# Antibody variants against the GIY-YIG domain of UvrC

The target was the GIY-YIG domain of UvrABC system protein C from Helicobacter hepaticus.

Target sequence (residues written without a prefix): TQSGIYQFFDNEDTLLYVGKAKNLKNRIKSYLSIENKHIVPKNNLSPRIALMVSQITRIHTLLTNNEQDALILENSLIKSLKPKYNI

Starting antibody Fv, our first reference (heavy chain H: and light chain L:, each numbered sequentially): VH: QVQLVQSGAEVKKPGASVKVSCKASGYTFTDHRIHWVRQAPGQGLEWMGRINPNYGNTKYAPRLQDRVTMTRDTSTSTVYMELSSLRSEDTAVYYCARDQGKSQPLAYWGQGTTVTVSS VL: DVVMTQSPLSLPVTLGQPASISCKSSQSLENILGVTYLNWFQQRPGQSPRRLIYELDDRDSGVPDRFSGSGSGTDFTLKISRVEAEDVGVYYCMQRYAAPKTFGQGTRLEIK

Computed backbone of the complex, before any changes:
């Protein structure tokens, strides 16, 4: 329901992926669901993305005022942190 | 059945180093990370870092990262924590602890190793 | 670092009575999906710590149902509905939302 960026971390605190969305909750739910307090990948993911999602243990979000700020923040984080699954 | 058995108590002088071992059994050693947590006398718990025994990669608490080294020996299913340049403030019980599954840290604990640093 | 603050630091309780331990974090431990990255540990006298509760309110295997966790955002509570003699010890909250993992300073529960 809110725009911003999301960050996926594994159990080693490695940043796996940074993404942006107009609706963060809907975007994150397109990758995964929470079942009995465990992250479960969606069935329709590519093998690479499914592997990434299977490693997630922590999800962090940062809200932004608009999509442009989310894009700028996403690009900055990708450049500086070089997340494992971002191209 | 998961067991983490640690080496015995150590007495050290300031400036020395200490290396504590943690031998794992009851599971596939390389499947789970081992964390180290210490507890000074009468004080709370401090997370020191962890090692993934599969590749030996580590993450350390920033406060300790220039003095702590964690290693493992997969042939003996043993993790080691070495703390250098010891000070009296490093006197503590040192614990190793294992994750449960991929995501839930500090589920299984060793018995603790007392390290005393005194001049 | 995320600071975890517990109160009270000392908690004398009459056997059979409830006990409540507060833990506050310096920042929210909850993500947008409602997952809260807070654990509770018990350390009985002379023993290693034992994890009691993970992810706010899930009891570990073998933990009695008289222990419960609750809270949201930055304010968390561990409750013991009826204190028993074996509950004597020190209780710690811990966050794993941000690196490094950090603990509260502990609450010592004693039978008065």
């Amino acid at each position: 329901t809110q725009s911003g960026i999301y960050q996926f971390f594994d159990n080693e605190d490695t940043l796996l992926y940074v993404g942006k969305a107009k609706n963060l909750k809907n975007r994150i739910k397109s990758y995964l669901s929470i079942e009995n307090k465990h992250i479960v990948p969606k069935n329709n993911l590519s093998p690479r993305i499914a592997l990434m999602v299977s490693q997630i243990t922590r999800i962090h979000t940062l809200l932004t005022n608009n999509e442009q700020d989310a894009l700028i923040l996403e690009n900055s984080l990708i450049k500086s942190l070089k997340p494992k699954y971002n191209i | 059945q998961v067991q983490l058995v640690q080496s015995g108590a150590e007495v050290k002088k300031p400036g020395a180093s200490v290396k504590v071992s943690c031998k794992a059994s009851g599971y596939t050693f390389t499947d789970h990370r081992i964390h180290w947590v210490r507890q000074a006398p009468g004080q709370g718990l401090e997370w020191m870092g962890r090692i993934n025994p599969n590749y030996g990669n580590t993450k350390y608490a920033p406060r300790l990262q220039d003095r702590v080294t964690m290693t493992r020996d997969t042939s003996t299913s043993t993790v080691y924590m070495e703390l250098s340049s010891l000070r009296s403030e490093d006197t503590a019980v040192y614990y190793c602890a294992r994750d449960q599954g991929k995501s839930q840290p500090l589920a299984y604990w060793g018995q603790g190793t007392t390290v005393t640093v005194s001049s | 670092d995320v600071v975890m603050t517990q109160s009270p630091l000392s908690l004398p309780v009459t056997l059979g009575q409830p006990a409540s331990i507060s833990c506050k974090s310096s920042q929210s431990l909850e993500n947008i999906l409602g997952v809260t990255y807070l654990n509770w540990f018990q350390q009985r006298p002379g023993q290693s710590p034992r994890r009691l509760i993970y992810e706010l309110d899930d009891r570990d295997s073998g933990v009695p149902d008289r222990f419960s966790g609750s809270g949201s955002g930055t304010d968390f509570t561990l409750k013991i509905s009826r204190v028993e003699a074996e509950d004597v010890g020190v209780y710690y909250c811990m966050q794993r939302y941000a690196a490094p993992k950090t603990f509260g300073q502990g609450t010592r529960l004693e039978i008065k």

Every structure here was computed rather than measured, as was every verdict on whether a change strengthened, weakened or preserved binding.

## H:R33S/H:K59Q

The first mutant, H:R33S/H:K59Q, was predicted to bind more weakly than the reference. H:R33 had hydrogen-bonded to target N11 and leaned on E12, while H:K59 had rested against D13. Removing positive charge beside this acidic loop may have hurt, but the mutant could not be placed reliably.

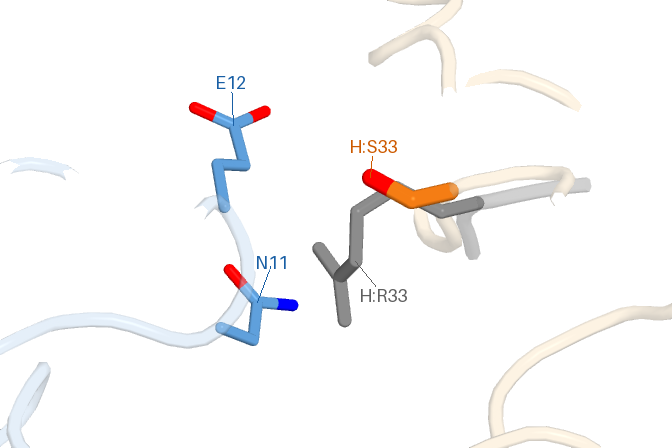
H:R33S is shown near target N11 and E12, with the old side chain gray, the new one orange and target residues blue. Dashes in these pictures mark polar contacts in a single prediction; the text counts only contacts that most of the models share.

## H:R33N/L:I32T

H:R33N/L:I32T was predicted to be tolerated, scoring about level with the reference, which stayed in place. Neither new residue kept a steady contact, whereas H:R33 had engaged target N11 and E12, and L:I32 had touched L24 and T61. The contacts did not explain why those losses cost so little.

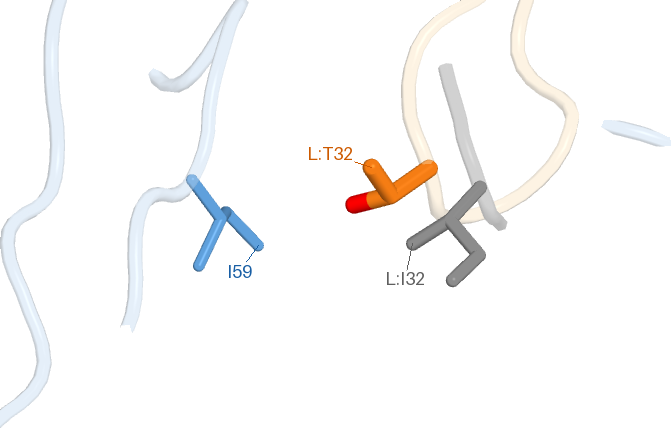
L:I32T is shown near target I59, with the old binder laid onto the new pose.

## L:E55D/L:D58Q

The calculation strongly disfavored L:E55D/L:D58Q. Both original CDR-L2 residues had held target K37, L:E55 through a backbone hydrogen bond and L:D58 through a salt bridge. Shortening one acid and neutralizing the other perhaps loosened that hold, although no dependable pose emerged.

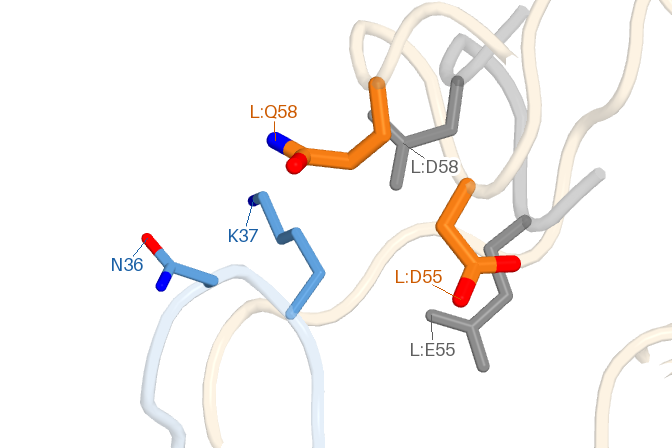
L:E55D and L:D58Q appear beside target N36 and K37.

## H:R33L/L:I32T

H:R33L/L:I32T was predicted to bind more tightly and became the reference. H:L33 lay against target E12, giving up the arginine's bond to N11. L:T32 kept the isoleucine's contacts with L24 and T61, reached L63 and added a backbone hydrogen bond to T61. Elsewhere, L:N31 and L:Y97 also engaged T61, and H:K59 bonded to the D13 backbone, while H:R50 lost its salt bridge to E12.

Recall that the same threonine had brought no gain alongside H:N33. Leucine therefore outperformed asparagine at H:33, perhaps through better packing, but the threonine's own share remained unknown.

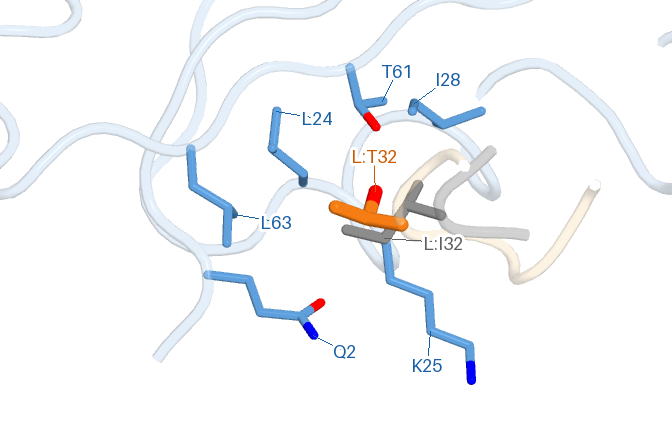
L:I32T is shown among target Q2, L24, K25, I28, T61 and L63.

## H:L33R/H:L106P

H:L33R/H:L106P scored far below the new reference and gave no trustworthy pose. It restored arginine where leucine had touched target E12. H:L106 had made no steady target contact, so any harm from proline may have come through reshaping CDR-H3.

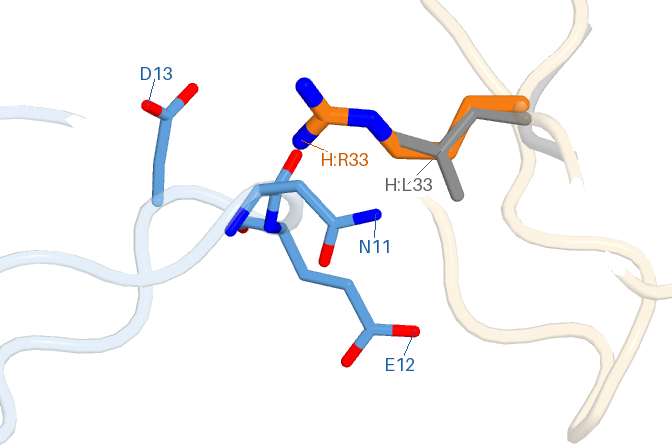
H:L33R, laid onto the earlier design's pose, appears near target N11, E12 and D13.

## H:R50Y/L:Y97F

For H:R50Y/L:Y97F, the predicted effect was strongly negative. H:R50 had hydrogen-bonded to the backbone of target E12, and L:Y97 to that of T61. Losing the arginine's charged tip or the tyrosine's hydroxyl could have mattered, but the new contacts were too uncertain to tell.

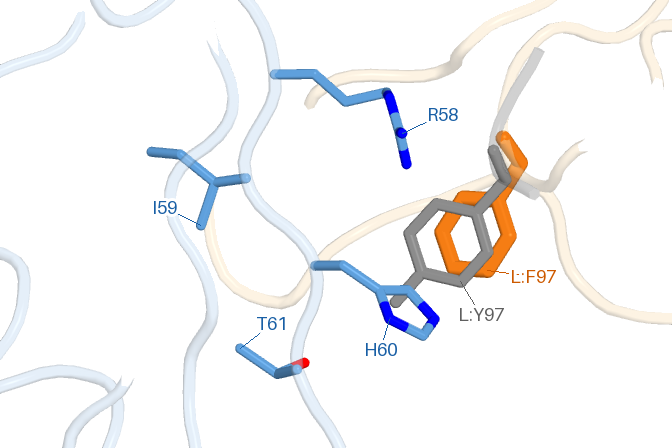
L:Y97F is shown beside target R58, I59, H60 and T61.

## L:T32D

The single change L:T32D was predicted to be severely damaging. Threonine had nestled among target L24, T61 and L63. With no reliable pose, we could only infer that this largely nonpolar patch poorly accommodated a charged carboxylate.

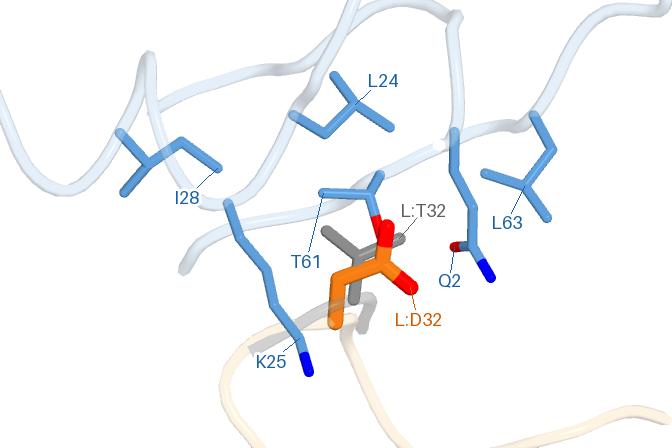
L:T32D appears with target residues including L24, T61 and L63.

## H:N52V

H:N52V was predicted to bind much more weakly, and its placement was unresolved. The asparagine, in CDR-H2, had touched target E12 and hydrogen-bonded to it. Valine offered similar bulk without a side-chain donor, suggesting that the polar bond mattered.

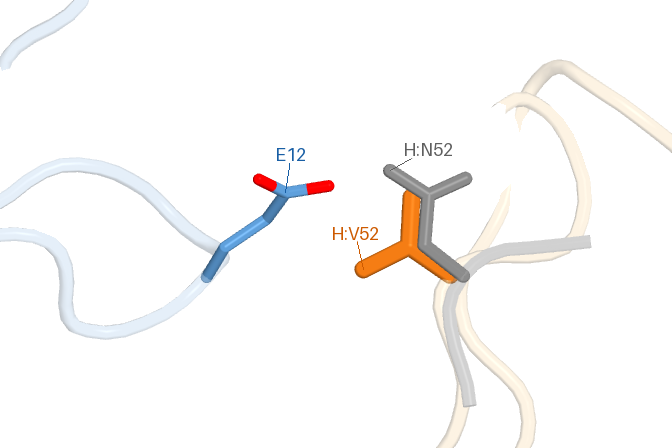
H:N52V, overlaid on the earlier design's pose, is shown beside target E12.

## H:N52R

H:N52R also scored far below the reference. Arginine could in principle have paired with target E12, yet no convincing complex emerged. Taken with valine, this suggested that the position needed a compact hydrogen-bond donor.

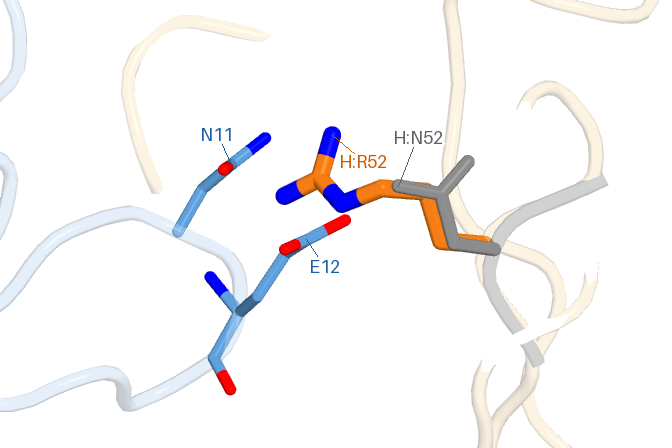
H:N52R, placed on the earlier design's pose, appears near target N11 and E12.

## H:R50K/L:L33F

H:R50K/L:L33F was heavily disfavored by the calculation, leaving its contacts uncertain. Lysine kept the charge but may have missed the arginine's bond to the target E12 backbone. Phenylalanine may have crowded K25, I28 and K29, where L:L33 had fitted. Either could have been responsible.

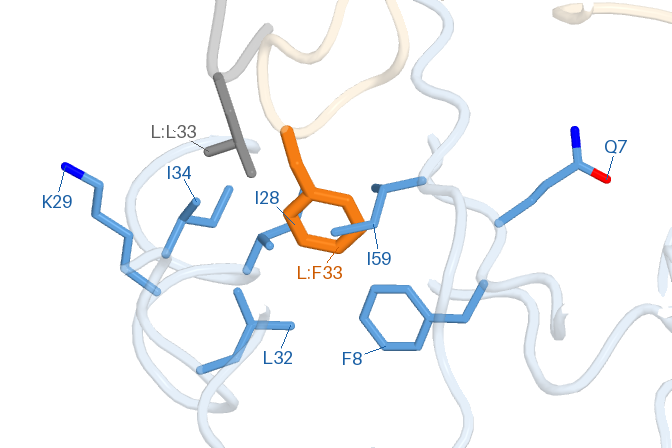
L:L33F, laid onto the earlier design's pose, is shown with target residues including I28, K29 and I34.

## L:Y97W

L:Y97W scored above the reference and replaced it. Tryptophan kept the backbone hydrogen bond to target R58 and the contact with H60, while trading tyrosine's bond to T61 for a backbone bond to H60. L:T32 gained a further hydrogen bond to T61, and L:L33 lost touch with K29. Here the credit belonged to one change, whose broader ring perhaps seated CDR-L3 better along the target strand.

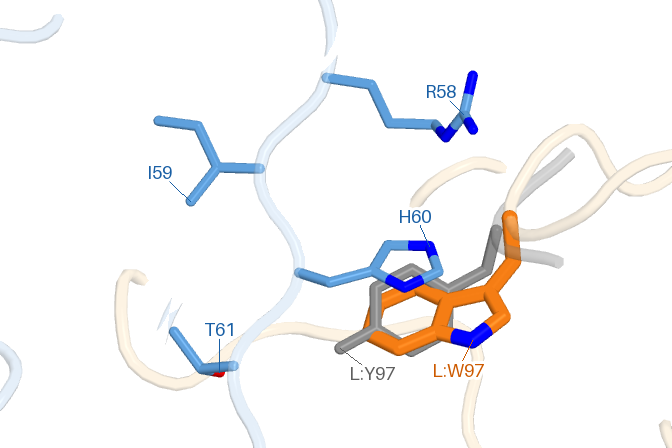
L:Y97W appears alongside target R58, I59, H60 and T61.

## L:L33W

The predicted effect of L:L33W was sharply negative. Leucine had sat against K25 and I28 on a target helix. The mutant had no dependable pose, but the result fitted the idea that an aromatic ring was too bulky there.

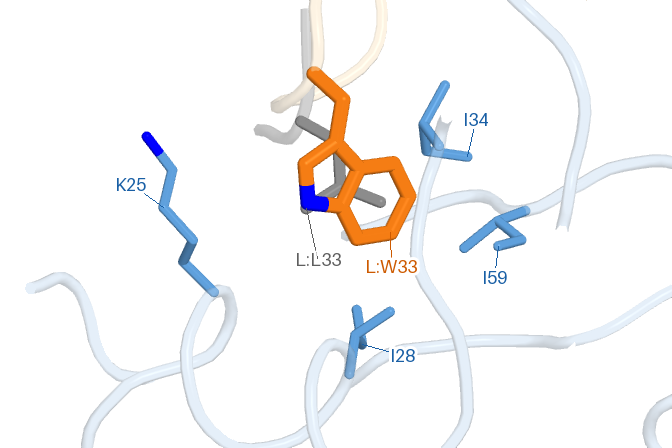
L:L33W is shown near target K25, I28, I34 and I59.

## L:L33Y/L:Y37L

L:L33Y/L:Y37L was predicted to bind far more weakly and could not be positioned with confidence. Another ring replaced the leucine facing target K25 and I28. The mutant also lacked L:Y37, which had lain against R58 and hydrogen-bonded to the I59 backbone, so crowding and a missing hydroxyl were both plausible causes.

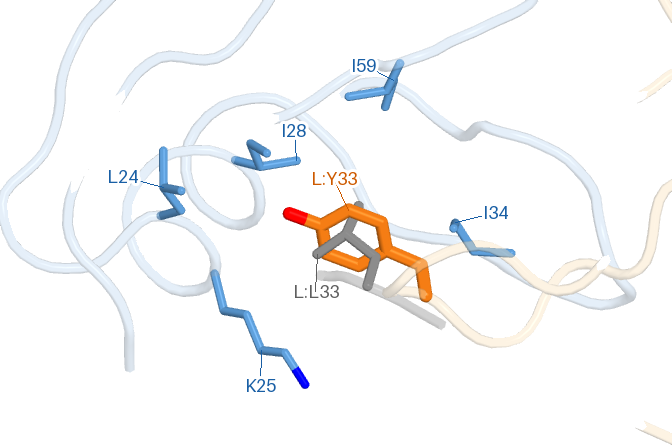
L:L33Y appears among target L24, K25, I28, I34 and I59.

## H:L33Y/L:W97H

The calculation strongly disfavored H:L33Y/L:W97H. H:L33 had touched target N11 and E12, and L:W97 had covered H60. Tyrosine may have been too large for the first site or histidine too small for the second; no reliable structure settled the matter.

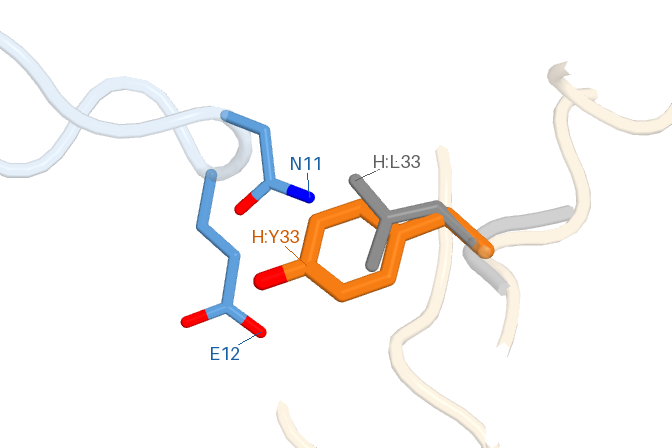
H:L33Y, overlaid on the earlier design's pose, is shown by target N11 and E12.

## L:D58S/L:W97Y

L:D58S/L:W97Y scored far below the reference, with an uncertain pose. Serine removed the charge that had paired with target K37, and tyrosine undid the favored tryptophan at H60. The reversal probably contributed, though the contacts did not explain the size of the drop.

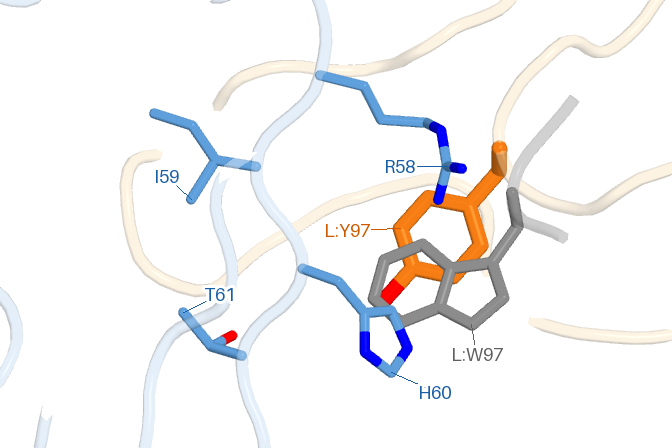
L:W97Y is shown against target R58, I59, H60 and T61.

## L:D58G/L:R96Y

L:D58G/L:R96Y was predicted to be advantageous, and both changes were carried forward. L:R96 had only grazed target T57 and R58, whereas L:Y96 made a backbone hydrogen bond to R58. Glycine surrendered the aspartate's salt bridge and scarcely reached K37, but framework residue L:Y54 now met that lysine. H:R50 regained its salt bridge to E12, and L:W97 added a hydrogen bond to H60. These scattered gains suggested a small resettling of the interface, attributable to neither change alone.

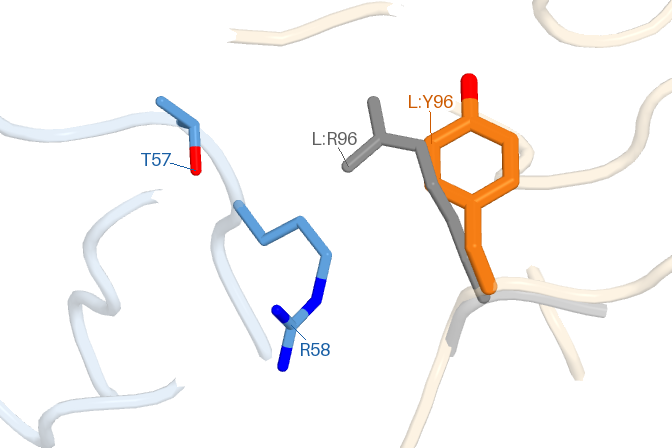
L:R96Y appears next to target T57 and R58.

## H:L33E/H:K59H

H:L33E/H:K59H was predicted to be very damaging. In the reference, H:L33 had contacted target N11, and H:K59 had contacted D13. Adding an acid and removing a lysine may have repelled this acidic loop, although the mutant's contacts could not be established.

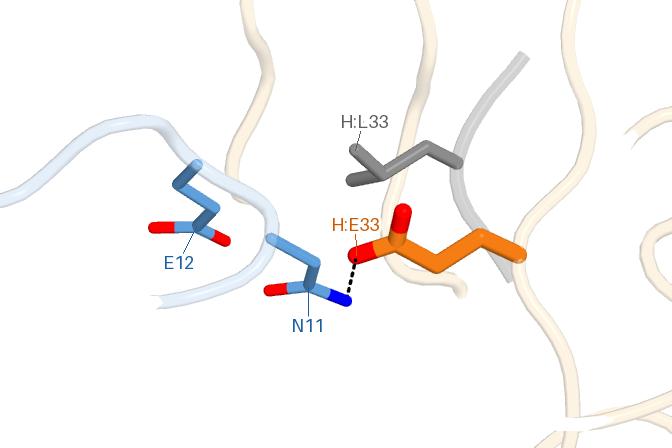
L-to-E change H:L33E is shown near target N11 and E12.

## L:N31K/L:T32I

L:N31K/L:T32I was predicted to bind much more weakly. L:N31 had hydrogen-bonded to the target I59 backbone, but lysine found no steady partner. Isoleucine touched L24, K25, I28, I59 and T61, yet lost threonine's hydrogen bonds to T61. Despite gains elsewhere at N11, K29 and I34, the H:R50 salt bridge and the L:Y96 bond to R58 disappeared. Broader packing apparently could not replace well-placed polar bonds.

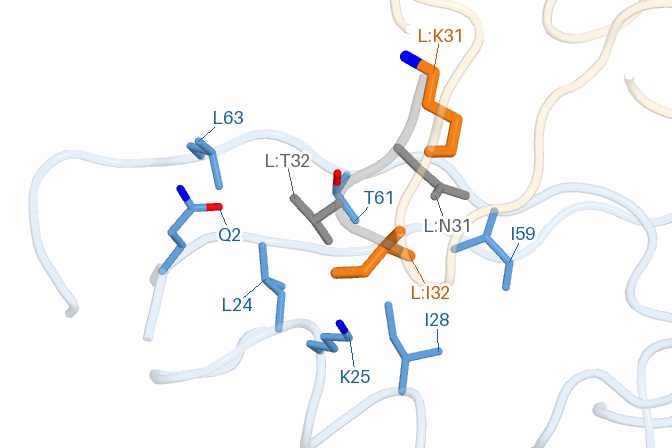
L:N31K and L:T32I appear with target residues including L24, I28, I59 and T61.

## The best design and what the predictions favored

The best design was the mutant made by L:D58G/L:R96Y, which in full carried H:R33L/L:I32T/L:D58G/L:R96Y/L:Y97W. It scored far above the start, and its interface was predicted with confidence.

Its sequence: VH: QVQLVQSGAEVKKPGASVKVSCKASGYTFTDHLIHWVRQAPGQGLEWMGRINPNYGNTKYAPRLQDRVTMTRDTSTSTVYMELSSLRSEDTAVYYCARDQGKSQPLAYWGQGTTVTVSS VL: DVVMTQSPLSLPVTLGQPASISCKSSQSLENTLGVTYLNWFQQRPGQSPRRLIYELDGRDSGVPDRFSGSGSGTDFTLKISRVEAEDVGVYYCMQYWAAPKTFGQGTRLEIK

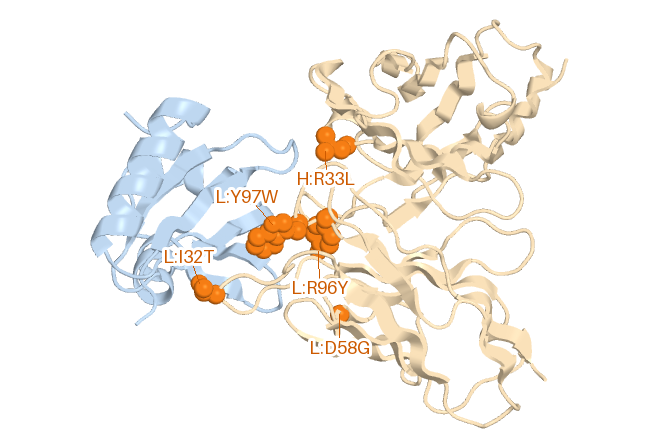
The whole final complex is shown with the target pale blue, the binder pale orange and side chains that differ from the start as orange spheres.

So what did this target want? Along its strand from R58 to T61, the predictions favored hydrogen bonds, many involving backbone, from small polar L:N31 and L:T32 and aromatic L:Y37, L:Y96 and L:W97. Tryptophan was preferred to tyrosine against H60, and leucine at L:33 suited the neighboring helix.

At the target loop from N11 to D13, they favored compact donors at H:N52 and positive residues at H:R50 and H:K59, with leucine at H:33 and the unvaried H:N57 also bonding to E12. Target K37 was held by acidic L:E55 and L:D57 with L:Y54 alongside, while the acid at L:58 was dispensable, at least together with L:R96Y.

The predictions argued most clearly against aspartate at L:32, tryptophan at L:33, and valine or arginine at H:52. With less certainty, because those changes came in pairs, they also discouraged other rings at L:33, acid at H:33, proline at H:106, and replacing H:R50, L:N31 or L:Y37.